# A nanobody at the helical face of a glutaredoxin

The surface covered by this nanobody consisted of a helix rich in charged side chains, the loop following it, and a neighboring patch near the amino terminus. It belonged to a glutaredoxin from Pseudomonadota. All structures and outcomes described here were computed, and none should be taken as a laboratory measurement.

Target sequence: MTNVIMYKTPICPYCTKAKGLLQRKGITNITEIDISTSDALREEMLTRSGGRKTVPQIFIGSTHVGGCDDLYELDRQGGLDKLLEGLSSNALK

Starting nanobody: QVQLVESGGGLVQAGGSLRLSCAASGFTSSIDTMAWFRRAPGKEREFVAAIKLADGKTFYTDSVKGRFTISRDHAKNTVSLQMNSLRPEDTAVYYCAALVLTEIQNSIKPSLYWGQGTRVTVSA

Here is the predicted structure of the unmutated complex.
Amino acid sequence: MTNVIMYKTPICPYCTKAKGLLQRKGITNITEIDISTSDALREEMLTRSGGRKTVPQIFIGSTHVGGCDDLYELDRQGGLDKLLEGLSSNALK
Amino acid sequence: QVQLVESGGGLVQAGGSLRLSCAASGFTSSIDTMAWFRRAPGKEREFVAAIKLADGKTFYTDSVKGRFTISRDHAKNTVSLQMNSLRPEDTAVYYCAALVLTEIQNSIKPSLYWGQGTRVTVSA
């Protein structure tokens, strides 16, 4: 089980774009948290991201990747594959 | 029993300083992040500052950068917010929050805990 969490809203083109990249990497079990449903979830995102107000906010394991642009930049640098490889090793059960 | 206790609020003149403190107790899991939020009259609660307890990395909303400093105290699970150059618009109830990340099998479940708040009033 891969622990990938994405904070999002219902209408979010960048959330869709970020999800697409993760799916192309083989990640199919993304926990999506819709922050439009409660102030508590929005405040959770703000605290965990250190005040980032925008969506998406993407967490892979305990690592805060950031938003869509951050995810794509991490992938371009080769860091996304490495991060996901570490998560796959932890998820072998 | 989990508890967050804020202290240090009060009345101060514009340009003055206050230091808020928050002590967390009763947590059986490690706290990942401690943060300060504030609620001004008629407004929603807004993020002010946060600190990752493991490595001390800090975060601030733009309106407080350079004036407020969040830090970890020597006491475990205790943080302070040093507020300098206070302005009337900083008037609010300030809330401490603690984020716990719980591992359940192959998942991480975040939980956010709140204090009761401490009032800061900045007079012109």

Residues are numbered sequentially along each chain, not by an antibody scheme. In the starting model, the binder's framework residues Phe37, Phe47 and Trp114 together covered target Glu43, Leu46, Gly50 and Gly51. Its third complementarity-determining region (CDR3) reached from the helix to target Met1, Asn3 and Gly61. Each step mutated the best design so far, called the reference, and was compared with it.

## 1. Ile108His and Pro110Trp

In CDR3, Ile108 rested against target Asn3 and Gly61, and Pro110 against target Glu44. The double mutant ranked far worse than the starting design and could not be placed reliably on the target. The larger rings may have crowded a close fit, though their effects were not separated.

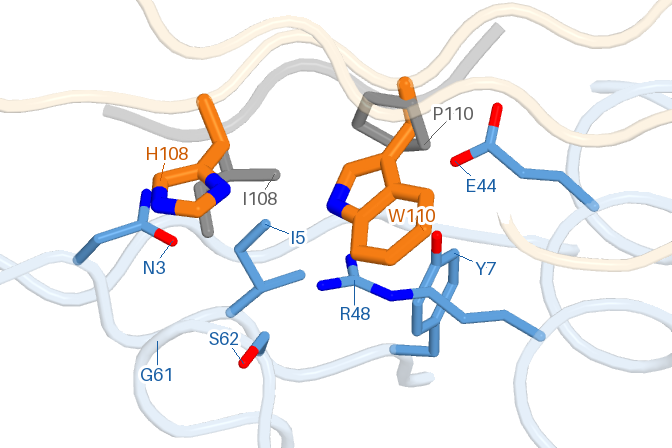
Ile108His and Pro110Trp are overlaid on the reference pose near target Asn3, Glu44 and Gly61, with old side chains gray, new ones orange and target residues blue. Here and below, any dashes link polar atoms that lie close in one sampled model; only those that persist from model to model count as bonds in the text.

## 2. Lys52Asp and Leu99Gln

Lys52 in CDR2 formed a hydrogen bond to the backbone of target Arg48, while Leu99 in CDR3 lay against target Thr47 and Arg48. The pair was computed to be unfavorable, and its binding geometry was uncertain. Aspartate cannot replace lysine as a hydrogen-bond donor, and glutamine is more costly to bury than leucine; either could have contributed.

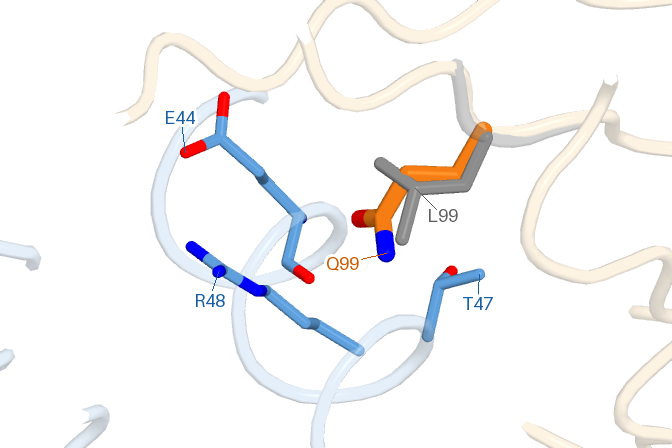
Leu99Gln is overlaid on the reference pose beside target Glu44, Thr47 and Arg48.

## 3. Thr102Ser and Ser107Gln

Within CDR3, Thr102 had no persistent target contact and Ser107 only grazed target Asn3. This variant ranked better, and both mutations entered the reference. Ser102 still lacked a steady partner, but Gln107 now packed against Asn3. Glutamine's longer reach was a plausible source of the gain, although it was not tested alone.

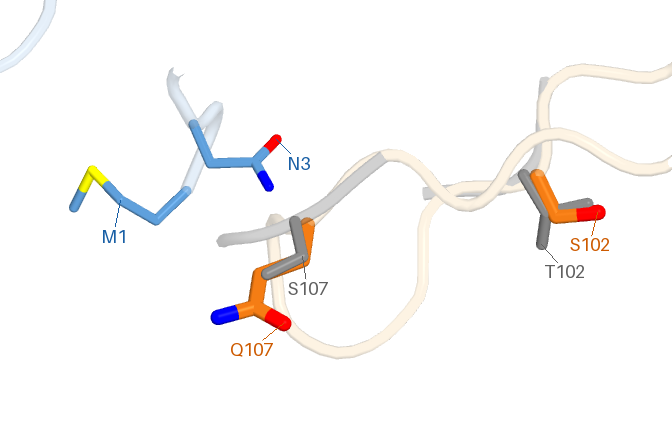
Ser107Gln and Thr102Ser are shown with target Met1 and Asn3.

## 4. Glu103Asp and Ile108Trp

Glu103 in CDR3 brushed target Met1. Binder Ile108 lay against target Gly61 and hydrogen-bonded through its backbone to target Asn3. Mutating both was computed to be strongly unfavorable, leaving no dependable pose. A bulky indole might have pushed the loop away from Asn3, but shortening the acidic side chain could also have mattered.

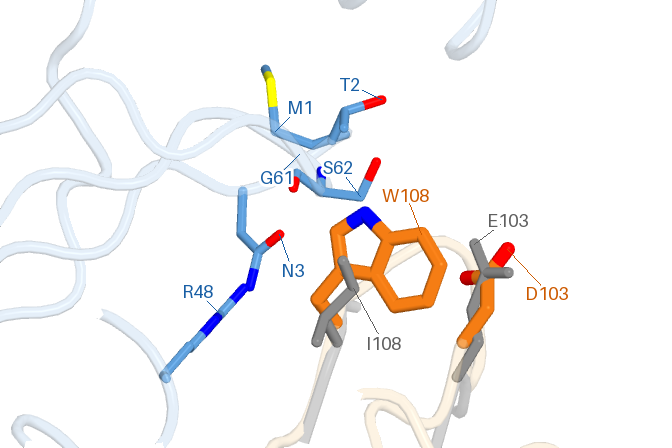
Ile108Trp and Glu103Asp appear with target Met1, Asn3, Arg48 and Gly61.

## 5. Leu99Asp and Asn106Gly

Binder Leu99 covered target Thr47 and Arg48, whereas Asn106, further along CDR3, skimmed target Met1, Thr2 and Asn3. The variant ranked far worse, and its contacts could not be assigned. Despite the nearby arginine, burying a carboxylate may have cost more than charge attraction returned. The glycine's share was unresolved at this step.

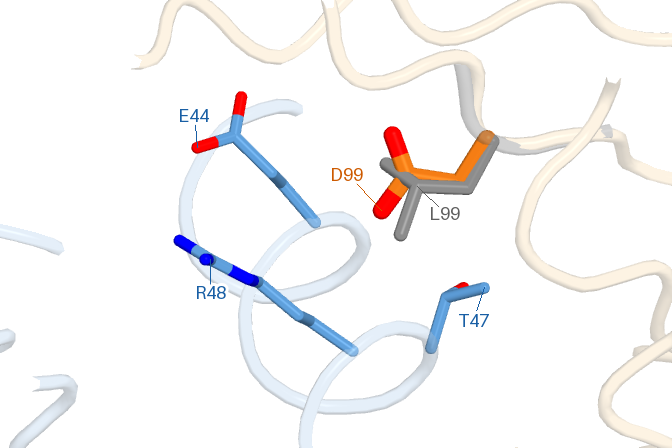
Leu99Asp is superimposed on the reference pose near target Glu44, Thr47 and Arg48.

## 6. Pro110Glu

The ring of binder Pro110 sat against target Ile5 and Glu44. This single mutation was computed to be strongly unfavorable, and no well-defined complex emerged. Glutamate probably brought like charges together while removing both a compact nonpolar contact and proline's restraint on the CDR3 backbone.

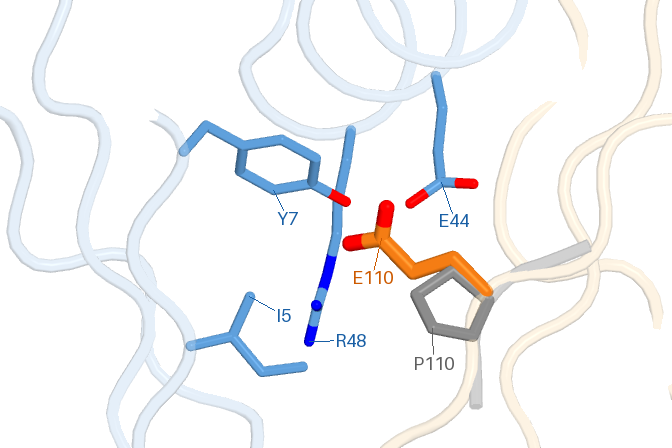
Pro110Glu is overlaid on the reference pose among target Ile5, Tyr7, Glu44 and Arg48.

## 7. Leu101Ile and Leu112Asn

Both CDR3 leucines lay on the target helix, Leu101 against Arg48 and Leu112 against Glu43 and Thr47. With the two replaced, the design ranked far worse and had no trustworthy placement. Isoleucine branches closer to the backbone, and asparagine is polar, so either might have disturbed packing on the carbon-rich portions of those target side chains.

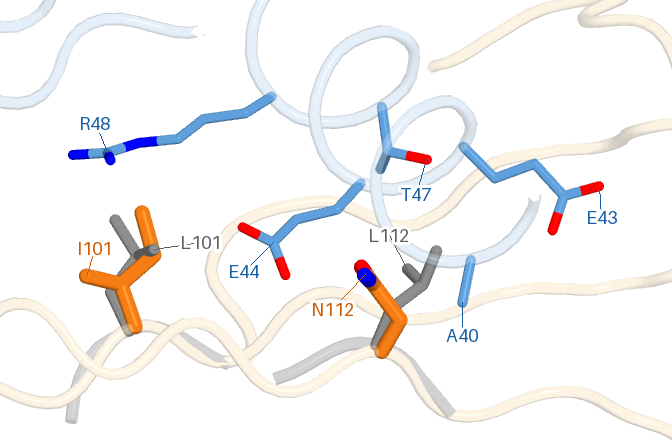
Leu112Asn and Leu101Ile are laid onto the reference pose by target Glu43, Thr47 and Arg48.

## 8. Ala35Thr

Ala35 in CDR1 made only glancing contact with target Thr47. Threonine was computed to be unfavorable here. It touched the same residue just as lightly, so the contacts did not explain the loss.

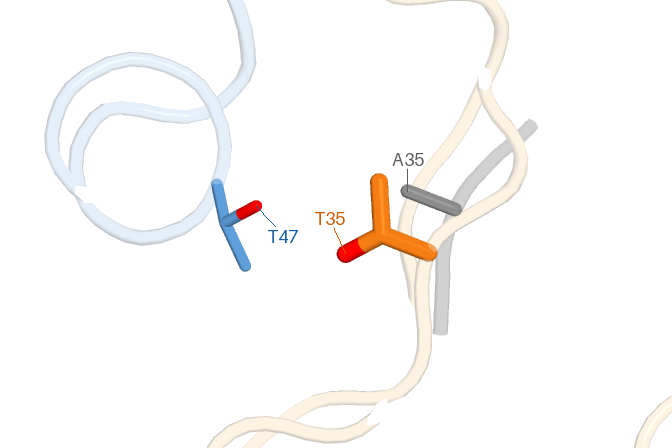
Ala35Thr is shown beside target Thr47.

## 9. Leu112Asp

Binder Leu112, resting on target Glu43 and Thr47, was now mutated alone. The result ranked far worse, with no reliable binding geometry. A likely reason was that aspartate gave up nonpolar packing and placed a negative charge next to an acidic stretch of the helix.

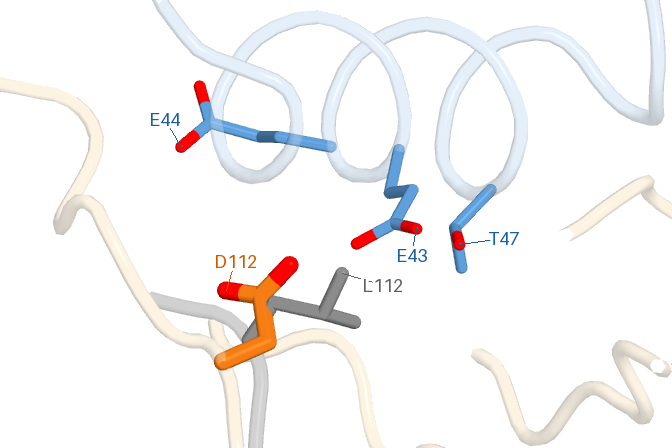
Leu112Asp is overlaid on the reference pose near target Glu43, Glu44 and Thr47.

## 10. Gln107Tyr

Gln107 in CDR3 packed against target Asn3. Its replacement ranked worse. Tyr107 brushed target Met1, Thr2, Asn3 and Thr31 without settling against any of them, suggesting that a rigid ring fitted this patch less well than a flexible side chain ending in an amide.

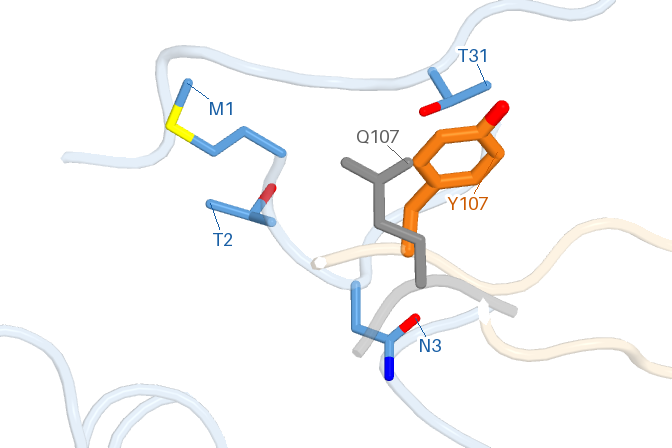
Gln107Tyr appears with target Met1, Thr2, Asn3 and Thr31.

## 11. Phe59Met and Gln107Tyr

Phe59 in CDR2 lay over target Gly50, and binder Gln107 met target Asn3. The combination was computed to be strongly unfavorable, and its pose was uncertain. Because the tyrosine alone had cost less, Phe59Met probably added to the damage. Glycine leaves backbone exposed, which a flat ring may cover better than methionine can.

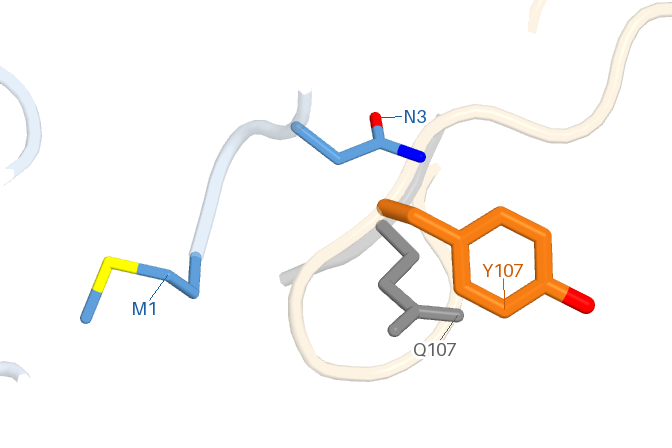
Gln107Tyr is superimposed on the reference pose beside target Met1 and Asn3.

## 12. Val100Thr and Asn106Gly

In CDR3, Val100 had no lasting target contact, and Asn106 lightly touched target Met1, Thr2 and Asn3. The pair was computed to be favorable and was carried forward. Thr100 gained no steady contact and Gly106 kept the same light ones, but binder Ile108 now also packed against target Ile5.

A small adjustment of the loop may have been responsible, with neither mutation isolated as its cause. That glycine was accepted here pointed to Leu99Asp as the likelier problem in step 5.

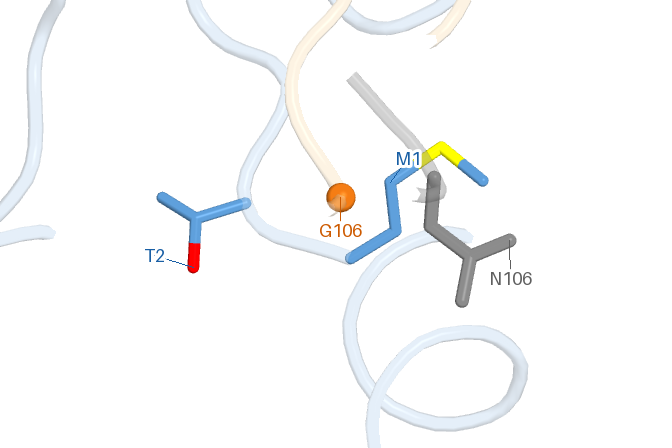
Asn106Gly is shown with target Met1 and Thr2.

## 13. Lys52Gln and Pro110Ile

Binder Lys52 hydrogen-bonded to the backbone of target Arg48, and binder Pro110 contacted target Ile5 and Glu44. The double mutant ranked far worse. Gln52 only grazed Arg48, while Ile110 lay against Glu44 and Arg48 and no longer against Ile5.

Elsewhere, binder Leu101 lost its packing on target Arg48, and binder Ile108 lost both its backbone hydrogen bond to target Asn3 and its contact with Ile5. These losses suggested that proline had helped to organize CDR3, although the missing lysine bond may also have counted.

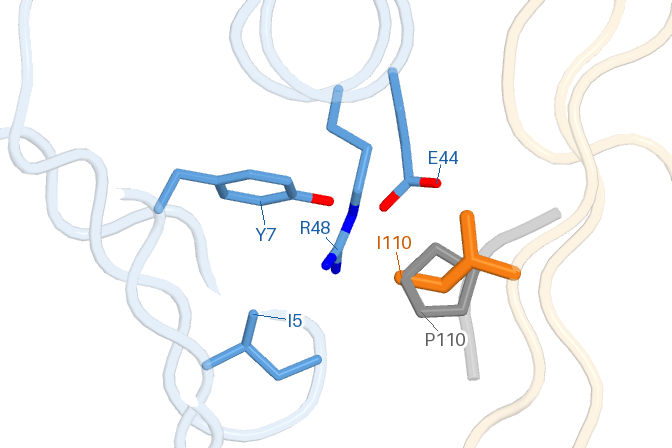
Pro110Ile appears among target Ile5, Tyr7, Glu44 and Arg48.

## 14. Lys57Arg

Lys57 in CDR2 made no consistent contact with the target. The arginine variant ranked better and became the reference. Arg57 preserved the positive charge and likewise found no steady partner, so direct contacts offered no explanation for the gain.

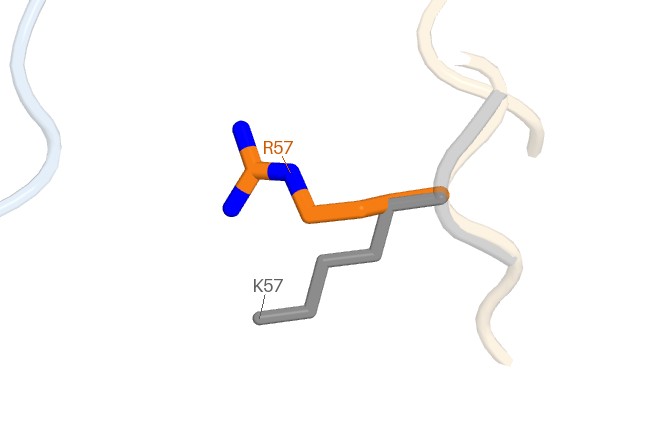
Lys57Arg is shown with no target residue near enough to draw.

## 15. Ile104Val

Ile104 belonged to CDR3 but had no stable contact with the target. The variant ranked about level with the reference and was not retained. Val104 was similarly unengaged, so the missing carbon presumably mattered little to the interface.

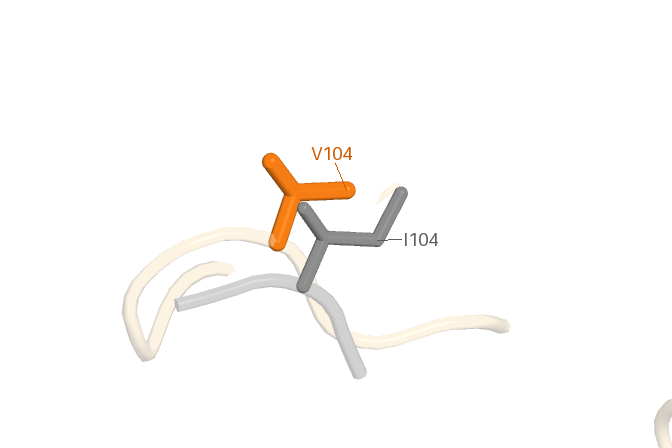
Ile104Val appears with no target residue within drawing range.

## 16. Ile108His and Leu112Ser

Binder Ile108 rested on target Asn3 and Gly61, while binder Leu112 spanned target Glu43, Glu44 and Thr47. Together the mutations were computed to be strongly unfavorable, and no dependable complex was obtained. Making both side chains polar probably weakened CDR3 packing at two places, in unknown proportion.

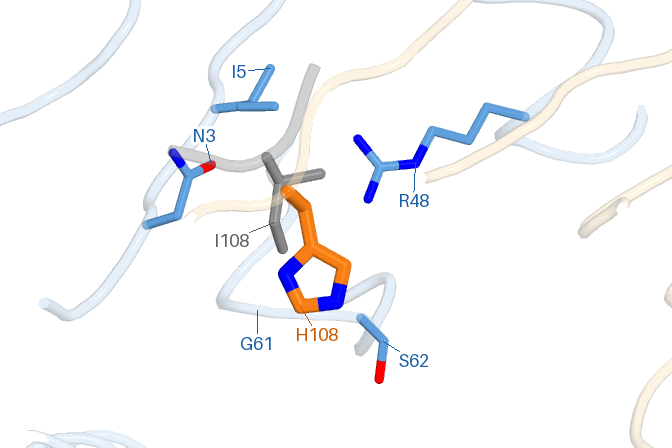
Ile108His is overlaid on the reference pose near target Asn3, Ile5 and Gly61.

## 17. Thr28Ile and Lys52Arg

Thr28 in CDR1 had no regular target partner, whereas binder Lys52 hydrogen-bonded to the backbone of target Arg48. The pair was computed to be roughly neutral, and the reference was kept. Ile28 made no steady contact, and Arg52 touched Arg48 only lightly. The hydrogen bond thus seemed dispensable when the positive charge remained, unless Thr28Ile compensated indirectly.

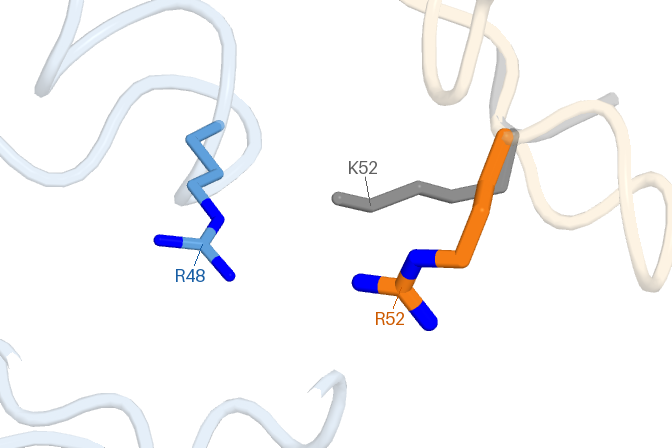
Lys52Arg is shown beside target Arg48.

## 18. Leu99Ser and Pro110Asn

In CDR3, Leu99 lay against target Thr47 and Arg48, and Pro110 against target Ile5 and Glu44. This variant ranked far worse and could not be positioned with confidence. Small polar side chains probably failed to replace the nonpolar packing, and losing proline may also have loosened the loop.

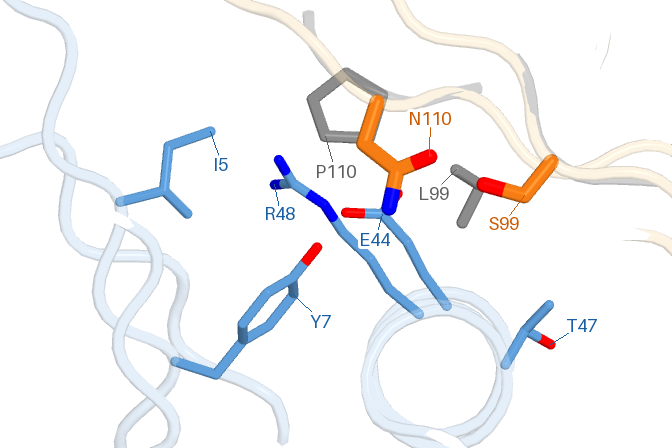
Pro110Asn and Leu99Ser are laid onto the reference pose near target Ile5, Glu44, Thr47 and Arg48.

## 19. Gln107Thr and Leu112Gln

In this reference, binder Gln107 only skimmed target Met1, Asn3, Asn29 and Thr31, while binder Leu112 packed against target Glu43, Glu44 and Thr47. Replacing both was computed to be strongly unfavorable, leaving the new contacts undetermined. The result echoed the other polar replacements of Leu112, although a contribution from Gln107Thr could not be excluded.

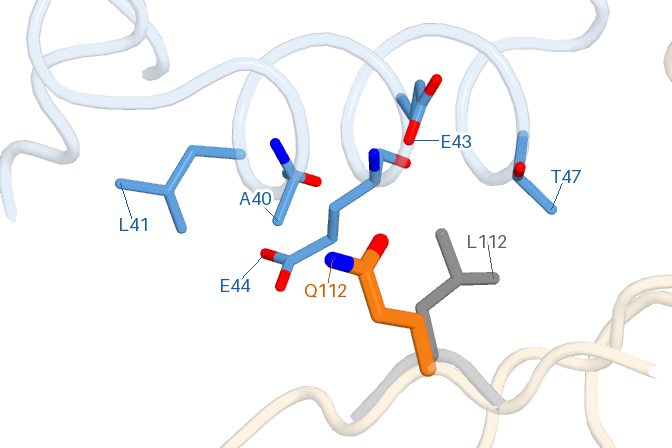
Leu112Gln is superimposed on the reference pose by target Glu43, Glu44 and Thr47.

## The resulting design

The best design was the reference established in step 14, carrying Lys57Arg, Val100Thr, Thr102Ser, Asn106Gly and Ser107Gln. It ranked far better than the start, and its interface was predicted with confidence.

Final nanobody: QVQLVESGGGLVQAGGSLRLSCAASGFTSSIDTMAWFRRAPGKEREFVAAIKLADGRTFYTDSVKGRFTISRDHAKNTVSLQMNSLRPEDTAVYYCAALTLSEIQGQIKPSLYWGQGTRVTVSA

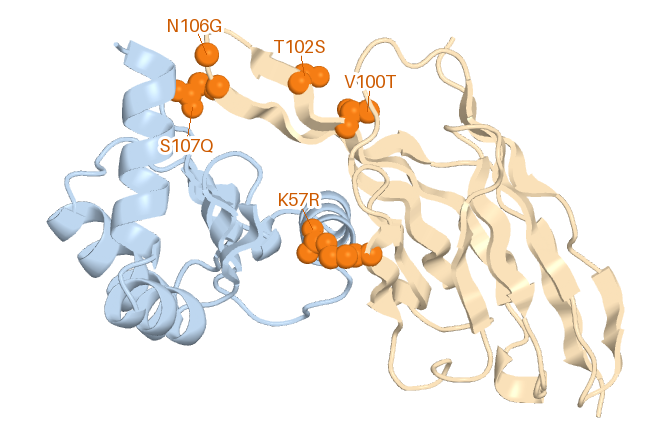
The whole final complex is shown with the target pale blue, the binder pale orange and the side chains that differ from the start as orange spheres.

## What the target asked of a binder

The predictions favored nonpolar packing against this helix, despite its charges. Binder Leu99, Leu101, Pro110 and Leu112 together covered target Glu43, Glu44, Thr47 and Arg48. Pro110 also reached target Ile5, and binder Ile108 extended the interface to target Asn3 and Gly61. Single mutations supported keeping Pro110 and Leu112, while the evidence for the others came from pairs.

Around this core, the preferred design kept aromatic binder residues Phe47 and Phe59 over the target's glycine-containing loop, a small alanine at binder position 35, and a positive side chain at 52. Framework salt bridges joined binder Glu44 to target Arg42 and binder Arg45 to target Glu43. These bridges, like the contacts of binder Thr33, Phe37, Phe47 and Trp114, were modelled but never probed by mutation.

The predictions argued against acidic residues at binder positions 110 and 112, and against variants with polar replacements of Leu99 or Leu112 or large rings at 107, 108 or 110. They favored leaving the packed core intact and adjusting its margins, since every retained mutation lay at a position that had made little or no contact with the target.